# Mutational analysis of a nanobody designed against a nucleotidyltransferase domain

The target was a polymerase beta nucleotidyltransferase domain-containing protein from Candidatus Hakubella thermalkaliphila. Its binding site combined a helical face of aromatic and basic side chains with strands and loops bearing acidic and hydrophobic ones. All structures and binding effects described here were predicted computationally rather than measured.

Target sequence: MVSGETMTRIKLPAQELERLKVGLVYIFGSQTLGIQTPLSDIDIGIVFFDRKILDDFRMRRKTYTELYDVFADIFPTTLEKELDLVFLQQTPLDFQYDGIVKGKILDQRDPKFRVDYEEQILVSI

Starting nanobody sequence: QLQLVESGGGLVQAGGSMRLSCAASRNIANYVVGWHRQAPGKQRELVAKIQPYITNYADSVKGRFTISRDNTKNTVYLQMNSLKVEDTAVYYCAARAVMGSELYWGQGTQVTVSS

Folding the sequences together gives this model.
């Protein structure tokens, strides 16, 4: 098994994530399994402390673009090796379940918030 | 299963414009959708890709091609302007779910740019 320690040592810009009200950051896909594929992508899942930030389309789009830029500066990307960014709270519960089961925490602002979020998803399916 | 059907290809003069459509059999709001092309004797290449709110382009088509999405029609478009003979290829629509690894392909549509 390839160690997950290499993936979890990535430094994130805490002030930017705090400003954008990010509560949790997950990383998924082939990066979390340590497997390289010809179409490898970096998949980032975001959970916000307050879901209301997602209610306004213009704010949602602005927030998405800002977060995309944050992670694109951190992870080398090409047209073929793209960064996928998803707001987990806008996805079906089975997607969120897969994210918490198969993904890894890349950042968490409040460990209690993480436990509460993951328990809610696990109970709901 | 996701089904994808391309349309809009054909013959066009160099310098002209053409719009390709990729109709999906279900909602694709949480999908990454790309247009690929393959010229005779060449490897298939990704030319444009769209995910929620973000688009990306190959250098060879930047400024000439625009990818867009209409989620109410489950359709992704490729607007191709200032077409060049080297844009001649079969164009394929491809899609995968965000967080997924399985790529679904359409059957392709021929674009031929004449001088």

Numbering runs sequentially along each chain and follows no antibody scheme. Initially, the binder's CDR2 loop laid Pro52, Tyr53 and Ile54 against the helical face around target Tyr64. In CDR3, Arg96 paired with target Asp41 and Asp84, while Val98 and Met99 covered target Val86.

## Tyr53→Phe, Asn56→Gln and Met99→Phe

According to the model, Tyr53→Phe, Asn56→Gln and Met99→Phe together likely enhanced binding. Phe53 kept target Phe57, Arg61 and Tyr64 as neighbours but gave up the packing and hydrogen bond with Arg60, and Gln56 remained peripheral. Phe99 retained target Val86 and Phe95 while exchanging Phe28 for Thr91. No mutation could be credited individually, and all three were carried forward.

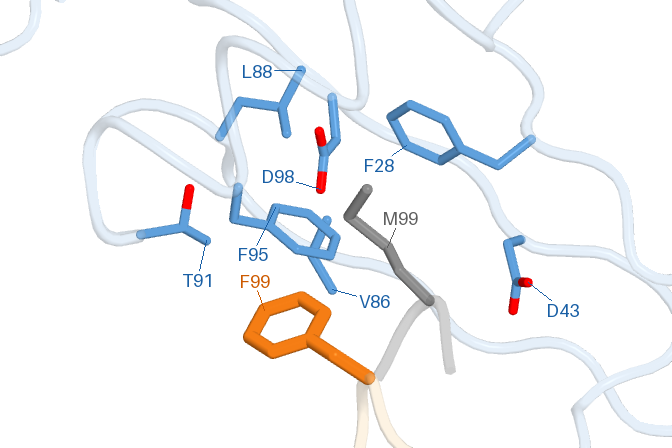
Met99→Phe, with the old side chain in gray, the new in orange and target residues, including Val86, Thr91 and Phe95, in blue. In every panel, a dashed line is a polar contact in that particular model; the text counts only contacts that most of the models share.

## Tyr57→Leu

The predicted consequence of Tyr57→Leu for complex formation was a large loss. This CDR2 tyrosine had only grazed target Leu79, so its contacts did not explain why the mutant could not be placed reliably on the target.

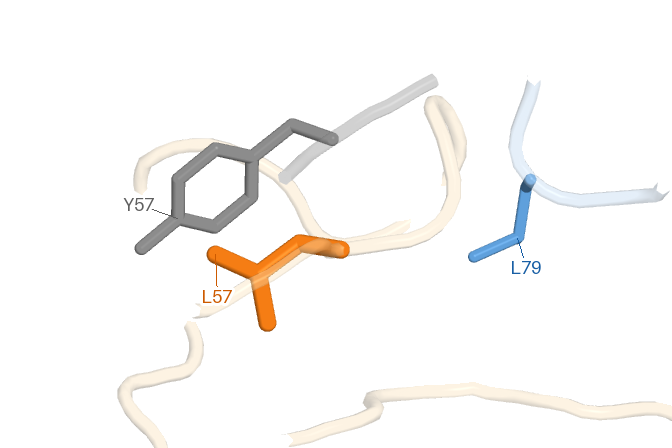
Tyr57→Leu beside target Leu79.

## Phe53→Met, Ala58→Leu and Ser101→Val

With Phe53→Met, Ala58→Leu and Ser101→Val, the nanobody was predicted to bind far more loosely than the best design so far. No credible complex emerged. Ala58 and Ser101 had merely brushed target Leu79 and Leu39, respectively, making removal of the well-packed Phe53 ring a plausible, though unisolated, cause.

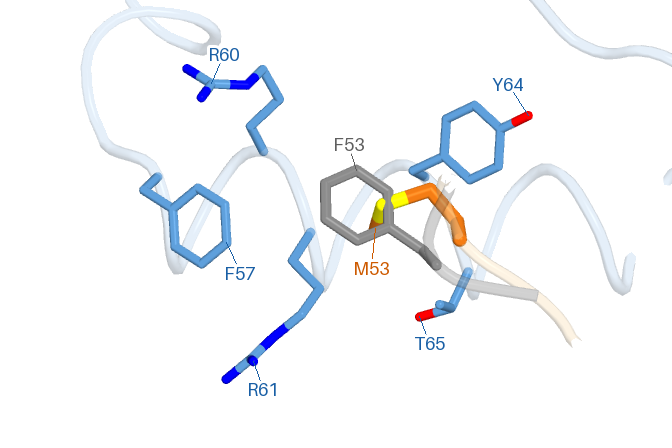
Phe53→Met laid onto the earlier pose, near target Phe57, Arg61 and Tyr64.

## Ile54→Leu and Gln56→Tyr

The model indicated that Ile54→Leu and Gln56→Tyr likely diminished binding greatly. Ile54 had rested against target Tyr64 and Tyr68, with Gln56 skimming Tyr68 and Leu79. The mutant had no dependable orientation; altered branching or added bulk may have spoiled the fit beside these tyrosines.

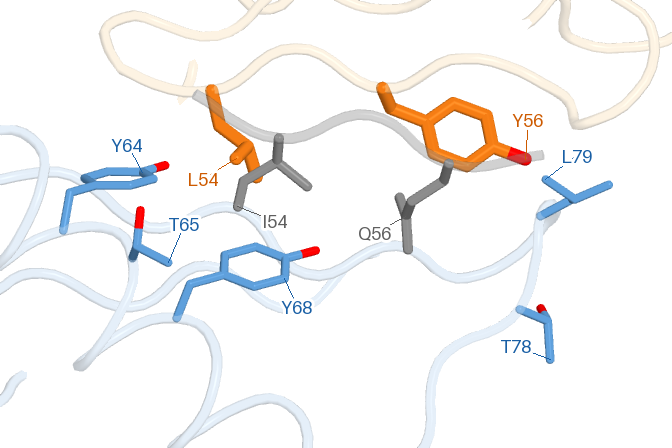
Ile54→Leu and Gln56→Tyr with target Tyr64, Tyr68 and Leu79.

## Gln51→Phe, Phe53→Asp and Phe99→Gln

For Gln51→Phe, Phe53→Asp and Phe99→Gln, the computed result was a large loss of binding. Polar groups replaced the rings facing target Tyr64 and Phe95, while the lightly engaged Gln51 became bulky. Lost hydrophobic packing probably contributed, although the mutant's placement was too uncertain to tell.

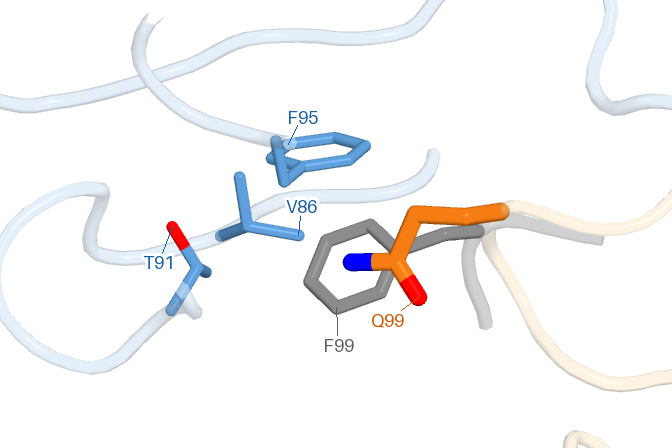
Phe99→Gln superimposed on the earlier pose, with target Val86, Thr91 and Phe95.

## Phe53→Leu

Phe53→Leu alone gave a far looser predicted binder than the best design so far. The ring had lain against target Phe57, Arg61 and Tyr64, and leucine yielded no convincing complex. Hydrophobicity alone therefore seemed insufficient among aromatic and arginine side chains, which often favor a flat ring.

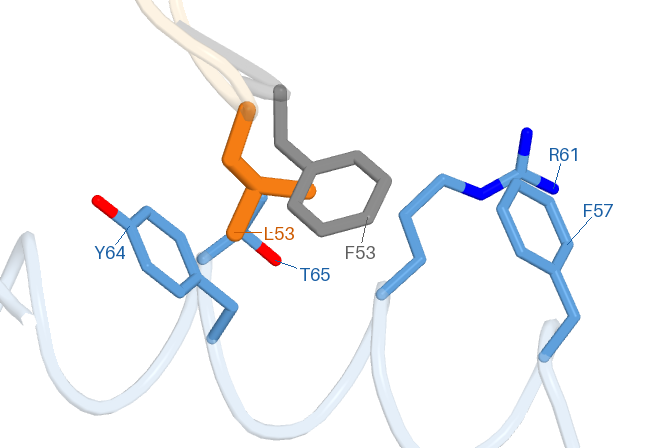
Phe53→Leu laid onto the earlier pose, among target Phe57, Arg61 and Tyr64.

## Pro52→Ala and Gly100→Ser

In the model, Pro52→Ala and Gly100→Ser likely strengthened binding. Ala52 settled against target Tyr64, which proline had scarcely reached, and binder Gln51 gained a hydrogen bond to the backbone of target Leu85. Position 100 made no lasting contact before or after. Removing proline may have let CDR2 seat more closely, but the mutations were not separated. Both were retained.

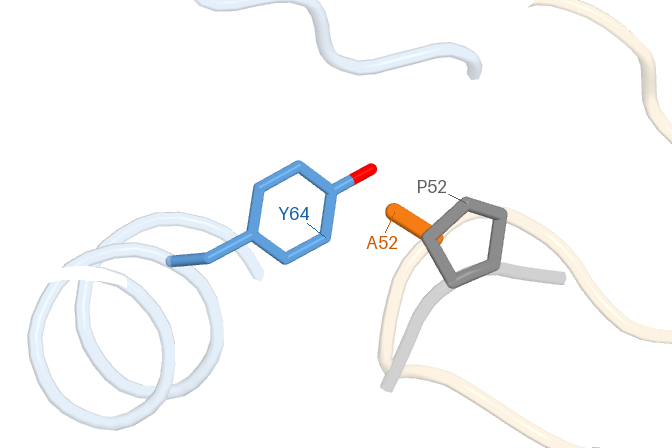
Pro52→Ala beside target Tyr64.

## Gln51→Glu, Phe53→Tyr and Phe99→Arg

Gln51→Glu, Phe53→Tyr and Phe99→Arg brought a large loss in predicted binding. Gln51 had hydrogen-bonded to target Tyr64 and the backbone of Leu83 and Leu85; glutamate lost these bonds and put a presumably repulsive charge beside target Asp84. Tyr53 lost contact with target Arg60, and Arg99 with target Asp84 and Val86.

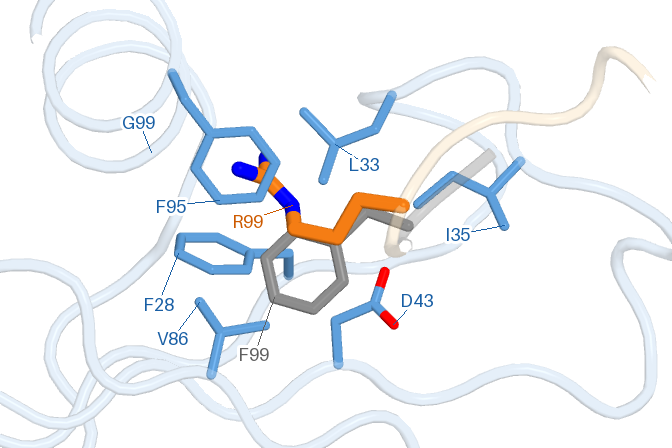
Phe99→Arg among target Phe28, Asp43, Val86 and Phe95.

## Val32→Lys, Lys49→Tyr and Phe53→Glu

The mutant carrying Val32→Lys, Lys49→Tyr and Phe53→Glu was expected to bind far more weakly than the best design so far. It lacked both the Phe53 ring and the lysine that had paired with target Glu82, and found no reliable position. Val32, in CDR1, had been only marginally in contact with target Asp84.

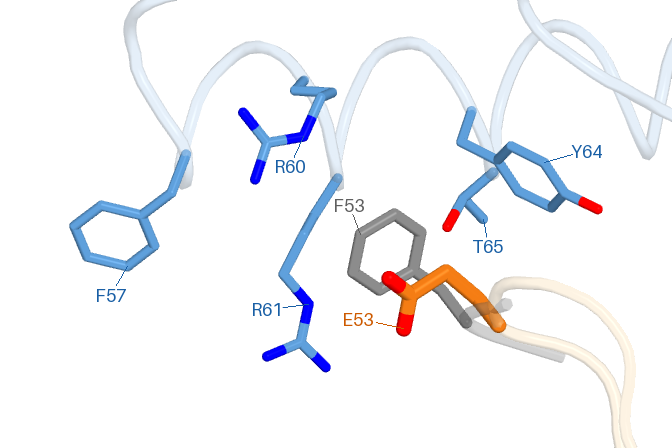
Phe53→Glu near target Phe57, Arg60, Arg61 and Tyr64.

## Ala52→Ile, Phe53→Gln and Phe99→Ile

Modelling suggested that Ala52→Ile, Phe53→Gln and Phe99→Ile sharply reduced binding. The bound arrangement was unresolved, but isoleucine may have crowded target Tyr64, and the rings that had covered the helical face and the patch around target Val86 were both gone.

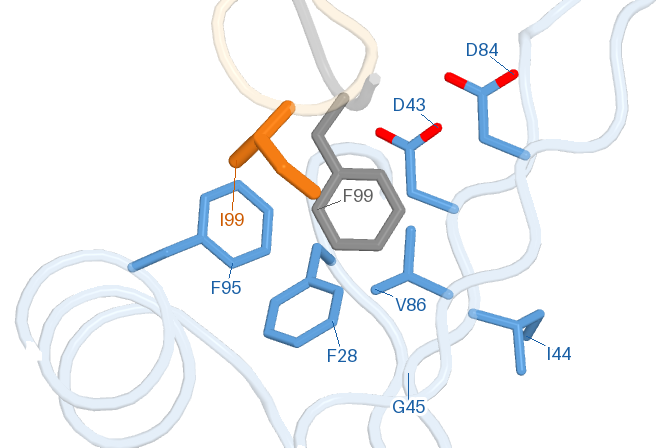
Phe99→Ile overlaid on the earlier pose, with target Phe28, Val86 and Phe95.

## Lys49→Ala, Gln51→His and Gln56→Leu

The computed effect of Lys49→Ala, Gln51→His and Gln56→Leu was a severe loss of binding. No trustworthy complex was obtained. Because Gln56 was peripheral, the likelier causes were removal of the salt bridge to target Glu82 and disturbance of the hydrogen bonds made by Gln51.

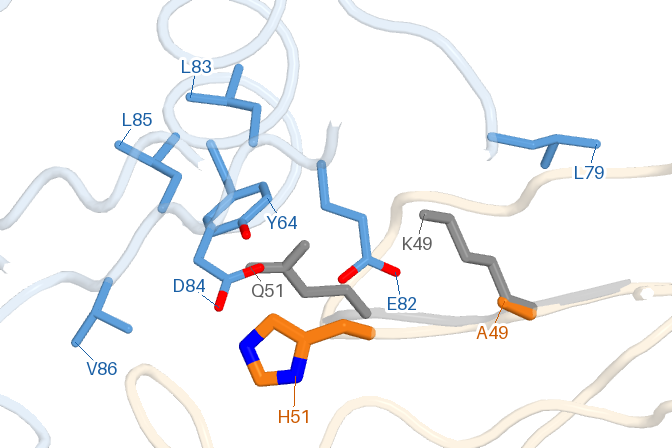
Gln51→His and Lys49→Ala laid onto the earlier pose, near target Tyr64, Glu82, Leu83 and Leu85.

## Ile28→Leu, Ala52→Gly and Ser100→Arg

Ile28→Leu, Ala52→Gly and Ser100→Arg produced a looser predicted binder than the best design so far. Position 28 stayed unengaged, and Gly52 lost most of the packing against target Tyr64. Arg100 formed a salt bridge with target Asp98 but approached the like-charged Lys102. Repulsion or added loop flexibility may have outweighed the new contacts, which included binder Asn30 against target Phe95.

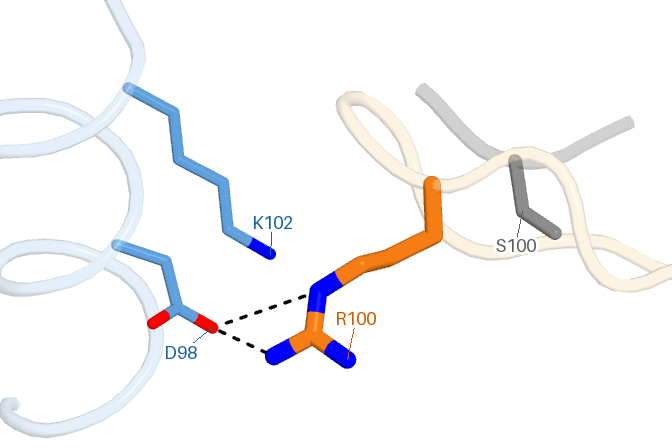
Ser100→Arg with target Asp98 and Lys102.

## Asn30→Leu

According to the model, Asn30→Leu likely enhanced binding. This CDR1 asparagine had only skimmed target Thr91 and Pro92, whereas leucine packed against Thr91, plausibly burying more nonpolar surface at the edge of the site. The mutation was carried forward.

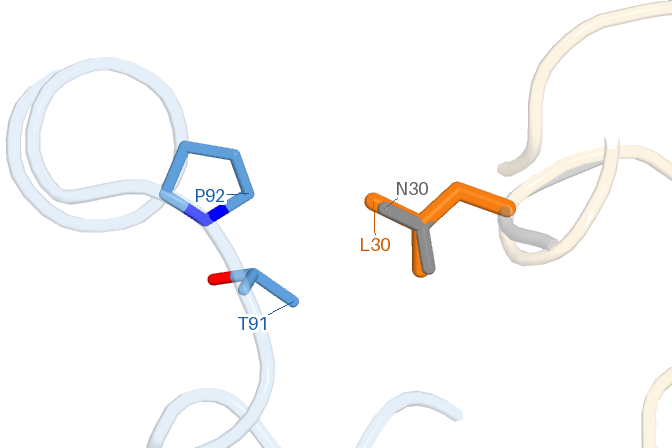
Asn30→Leu beside target Thr91 and Pro92.

## Leu30→Ile, Phe53→Tyr and Phe99→Tyr

For Leu30→Ile, Phe53→Tyr and Phe99→Tyr, the prediction was a large loss of binding. Ile30 added contact with target Phe95, and Tyr53 hydrogen-bonded to target Arg60. However, Tyr99 lost target Ile44, Asp84 and Val86, and binder Gln51 lost its bond to target Leu83. The added hydroxyl at position 99 may have been poorly accommodated, though it was not tested alone.

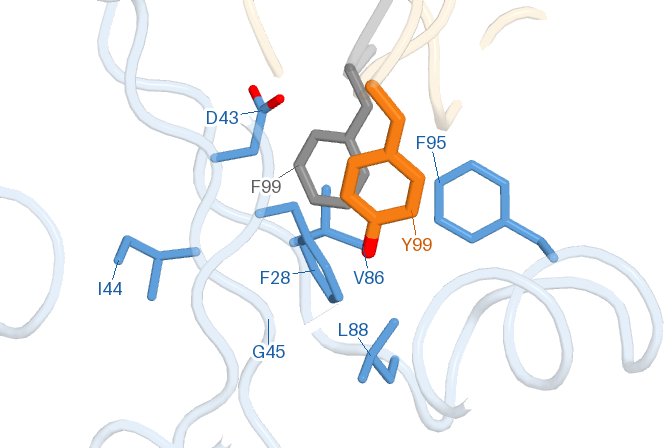
Phe99→Tyr among target Phe28, Ile44, Val86 and Phe95.

## Ala52→Val, Arg96→Gly and Phe99→Val

With Ala52→Val, Arg96→Gly and Phe99→Val, modelled binding was far weaker than in the best design so far. The mutant could not be positioned with any certainty. Glycine could not replace the arginine's salt bridges to target Glu82 and Asp84, while the valines added bulk beside target Tyr64 and removed it beside Phe95.

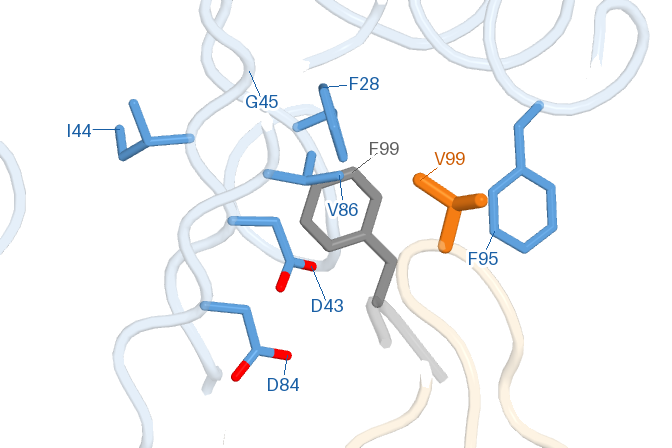
Phe99→Val near target Phe28, Val86 and Phe95.

## Arg96→Lys

The model indicated that Arg96→Lys likely diminished binding. Lysine kept the salt bridges to target Glu82 and Asp84 and added one to Asp41, but binder Gln51 lost its hydrogen bond to the backbone of target Leu83. The shape of arginine thus appeared to matter beyond its charge.

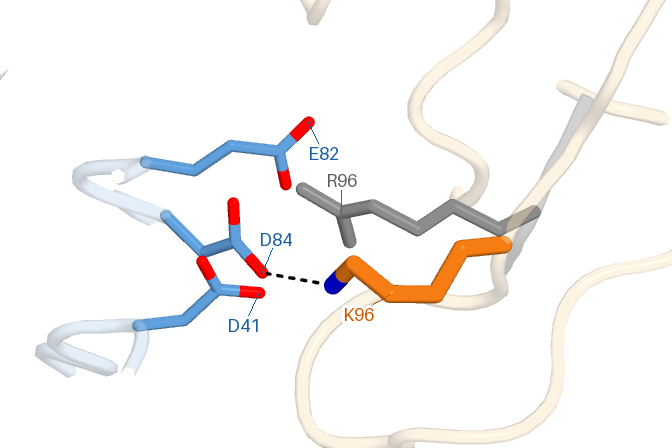
Arg96→Lys with target Asp41, Glu82 and Asp84.

## Phe53→Tyr and Phe99→Arg

The predicted consequence of Phe53→Tyr and Phe99→Arg was a loss of affinity. Tyr53 hydrogen-bonded to target Arg60, and Arg99 paired with target Asp98 but relinquished packing against Ile44, Asp84 and Val86. The new polar contacts apparently did not repay the lost packing.

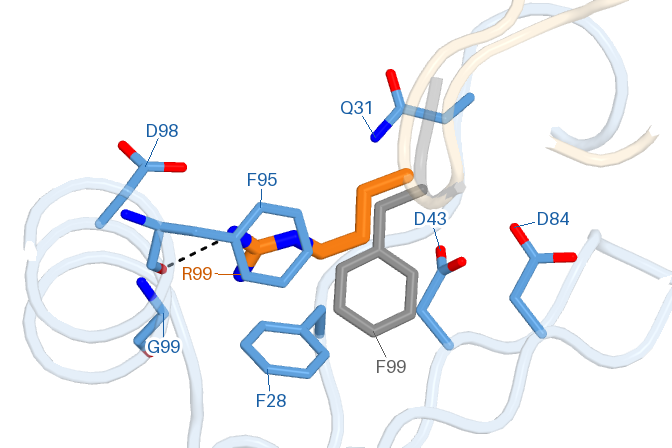
Phe99→Arg among target Phe28, Asp84, Phe95 and Asp98.

## Lys49→Leu

Lys49→Leu gave a nanobody expected to bind more loosely than the best design so far. Leucine touched target Glu82 but lost the salt bridge, along with the packing and backbone hydrogen bond at target Leu79. A new hydrogen bond from binder Gln56 to target Tyr68 seemed insufficient compensation.

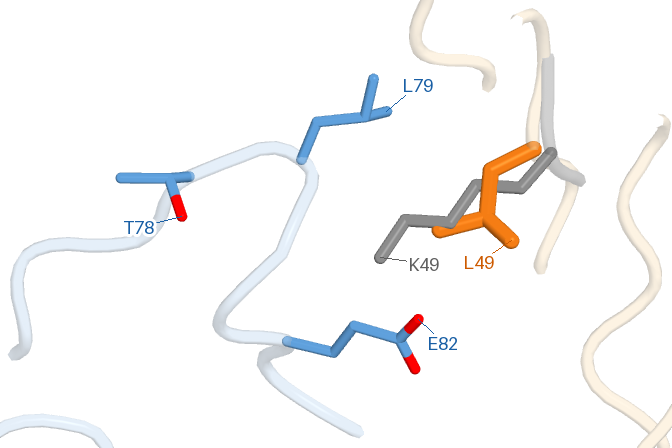
Lys49→Leu beside target Thr78, Leu79 and Glu82.

## Phe99→Gly

In the model, Phe99→Gly likely weakened binding. Phenylalanine had contacted target Phe28, Asp43, Ile44, Asp84, Val86 and Phe95, whereas glycine offered only a backbone hydrogen bond to Asp43. This suggested that filling the largely hydrophobic patch was valuable, although a complex was still predicted without the ring.

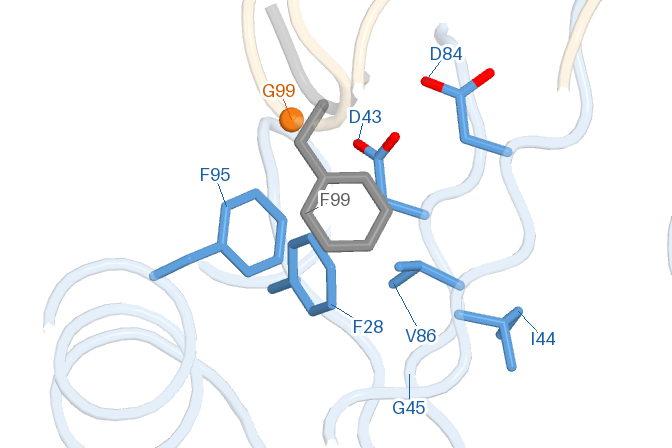
Phe99→Gly with target Phe28, Asp43, Val86 and Phe95.

## The final design and the preferences of the target

The best design overall combined Asn30→Leu, Pro52→Ala, Tyr53→Phe, Asn56→Gln, Met99→Phe and Gly100→Ser, and was predicted to bind far better than the starting nanobody.

Final sequence: QLQLVESGGGLVQAGGSMRLSCAASRNIALYVVGWHRQAPGKQRELVAKIQAFITQYADSVKGRFTISRDNTKNTVYLQMNSLKVEDTAVYYCAARAVFSSELYWGQGTQVTVSS

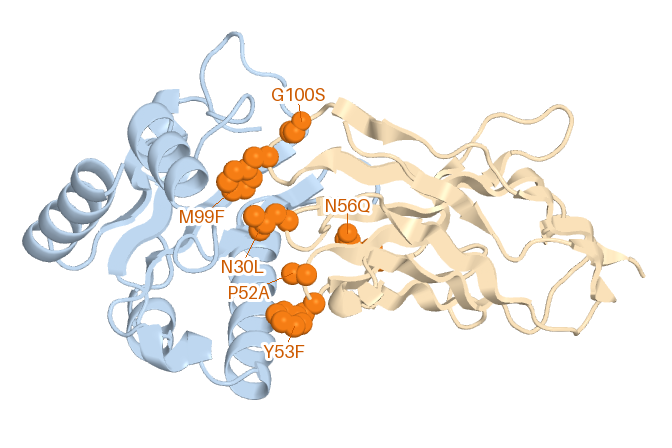
The final complex, with the target in pale blue, the binder in pale orange and side chains that differ from the start as orange spheres.

The predictions favored two phenylalanines in the binder: Phe53 against the helical face and Phe99 on the patch around target Phe28, Val86 and Phe95. They also favored positive Lys49 and Arg96 opposite the acidic strand bearing target Glu82 and Asp84, and a neutral Gln51 amide bonded to that strand's backbone. Nonpolar Leu30, a small Ala52 and a branched Ile54 supplied further packing, although the evidence for positions 51, 52 and 54 came only from combined mutations.

The predictions argued against removing either ring, neutralizing position 49 or placing an acid near target Asp84. They also disfavored seemingly mild changes to the binder, including leucine at position 53, lysine at position 96 and leucine in place of the peripheral Tyr57. Additional salt bridges or hydrogen bonds did not improve predicted binding in mutants that gave up the contacts of Lys49, Gln51 or Phe99.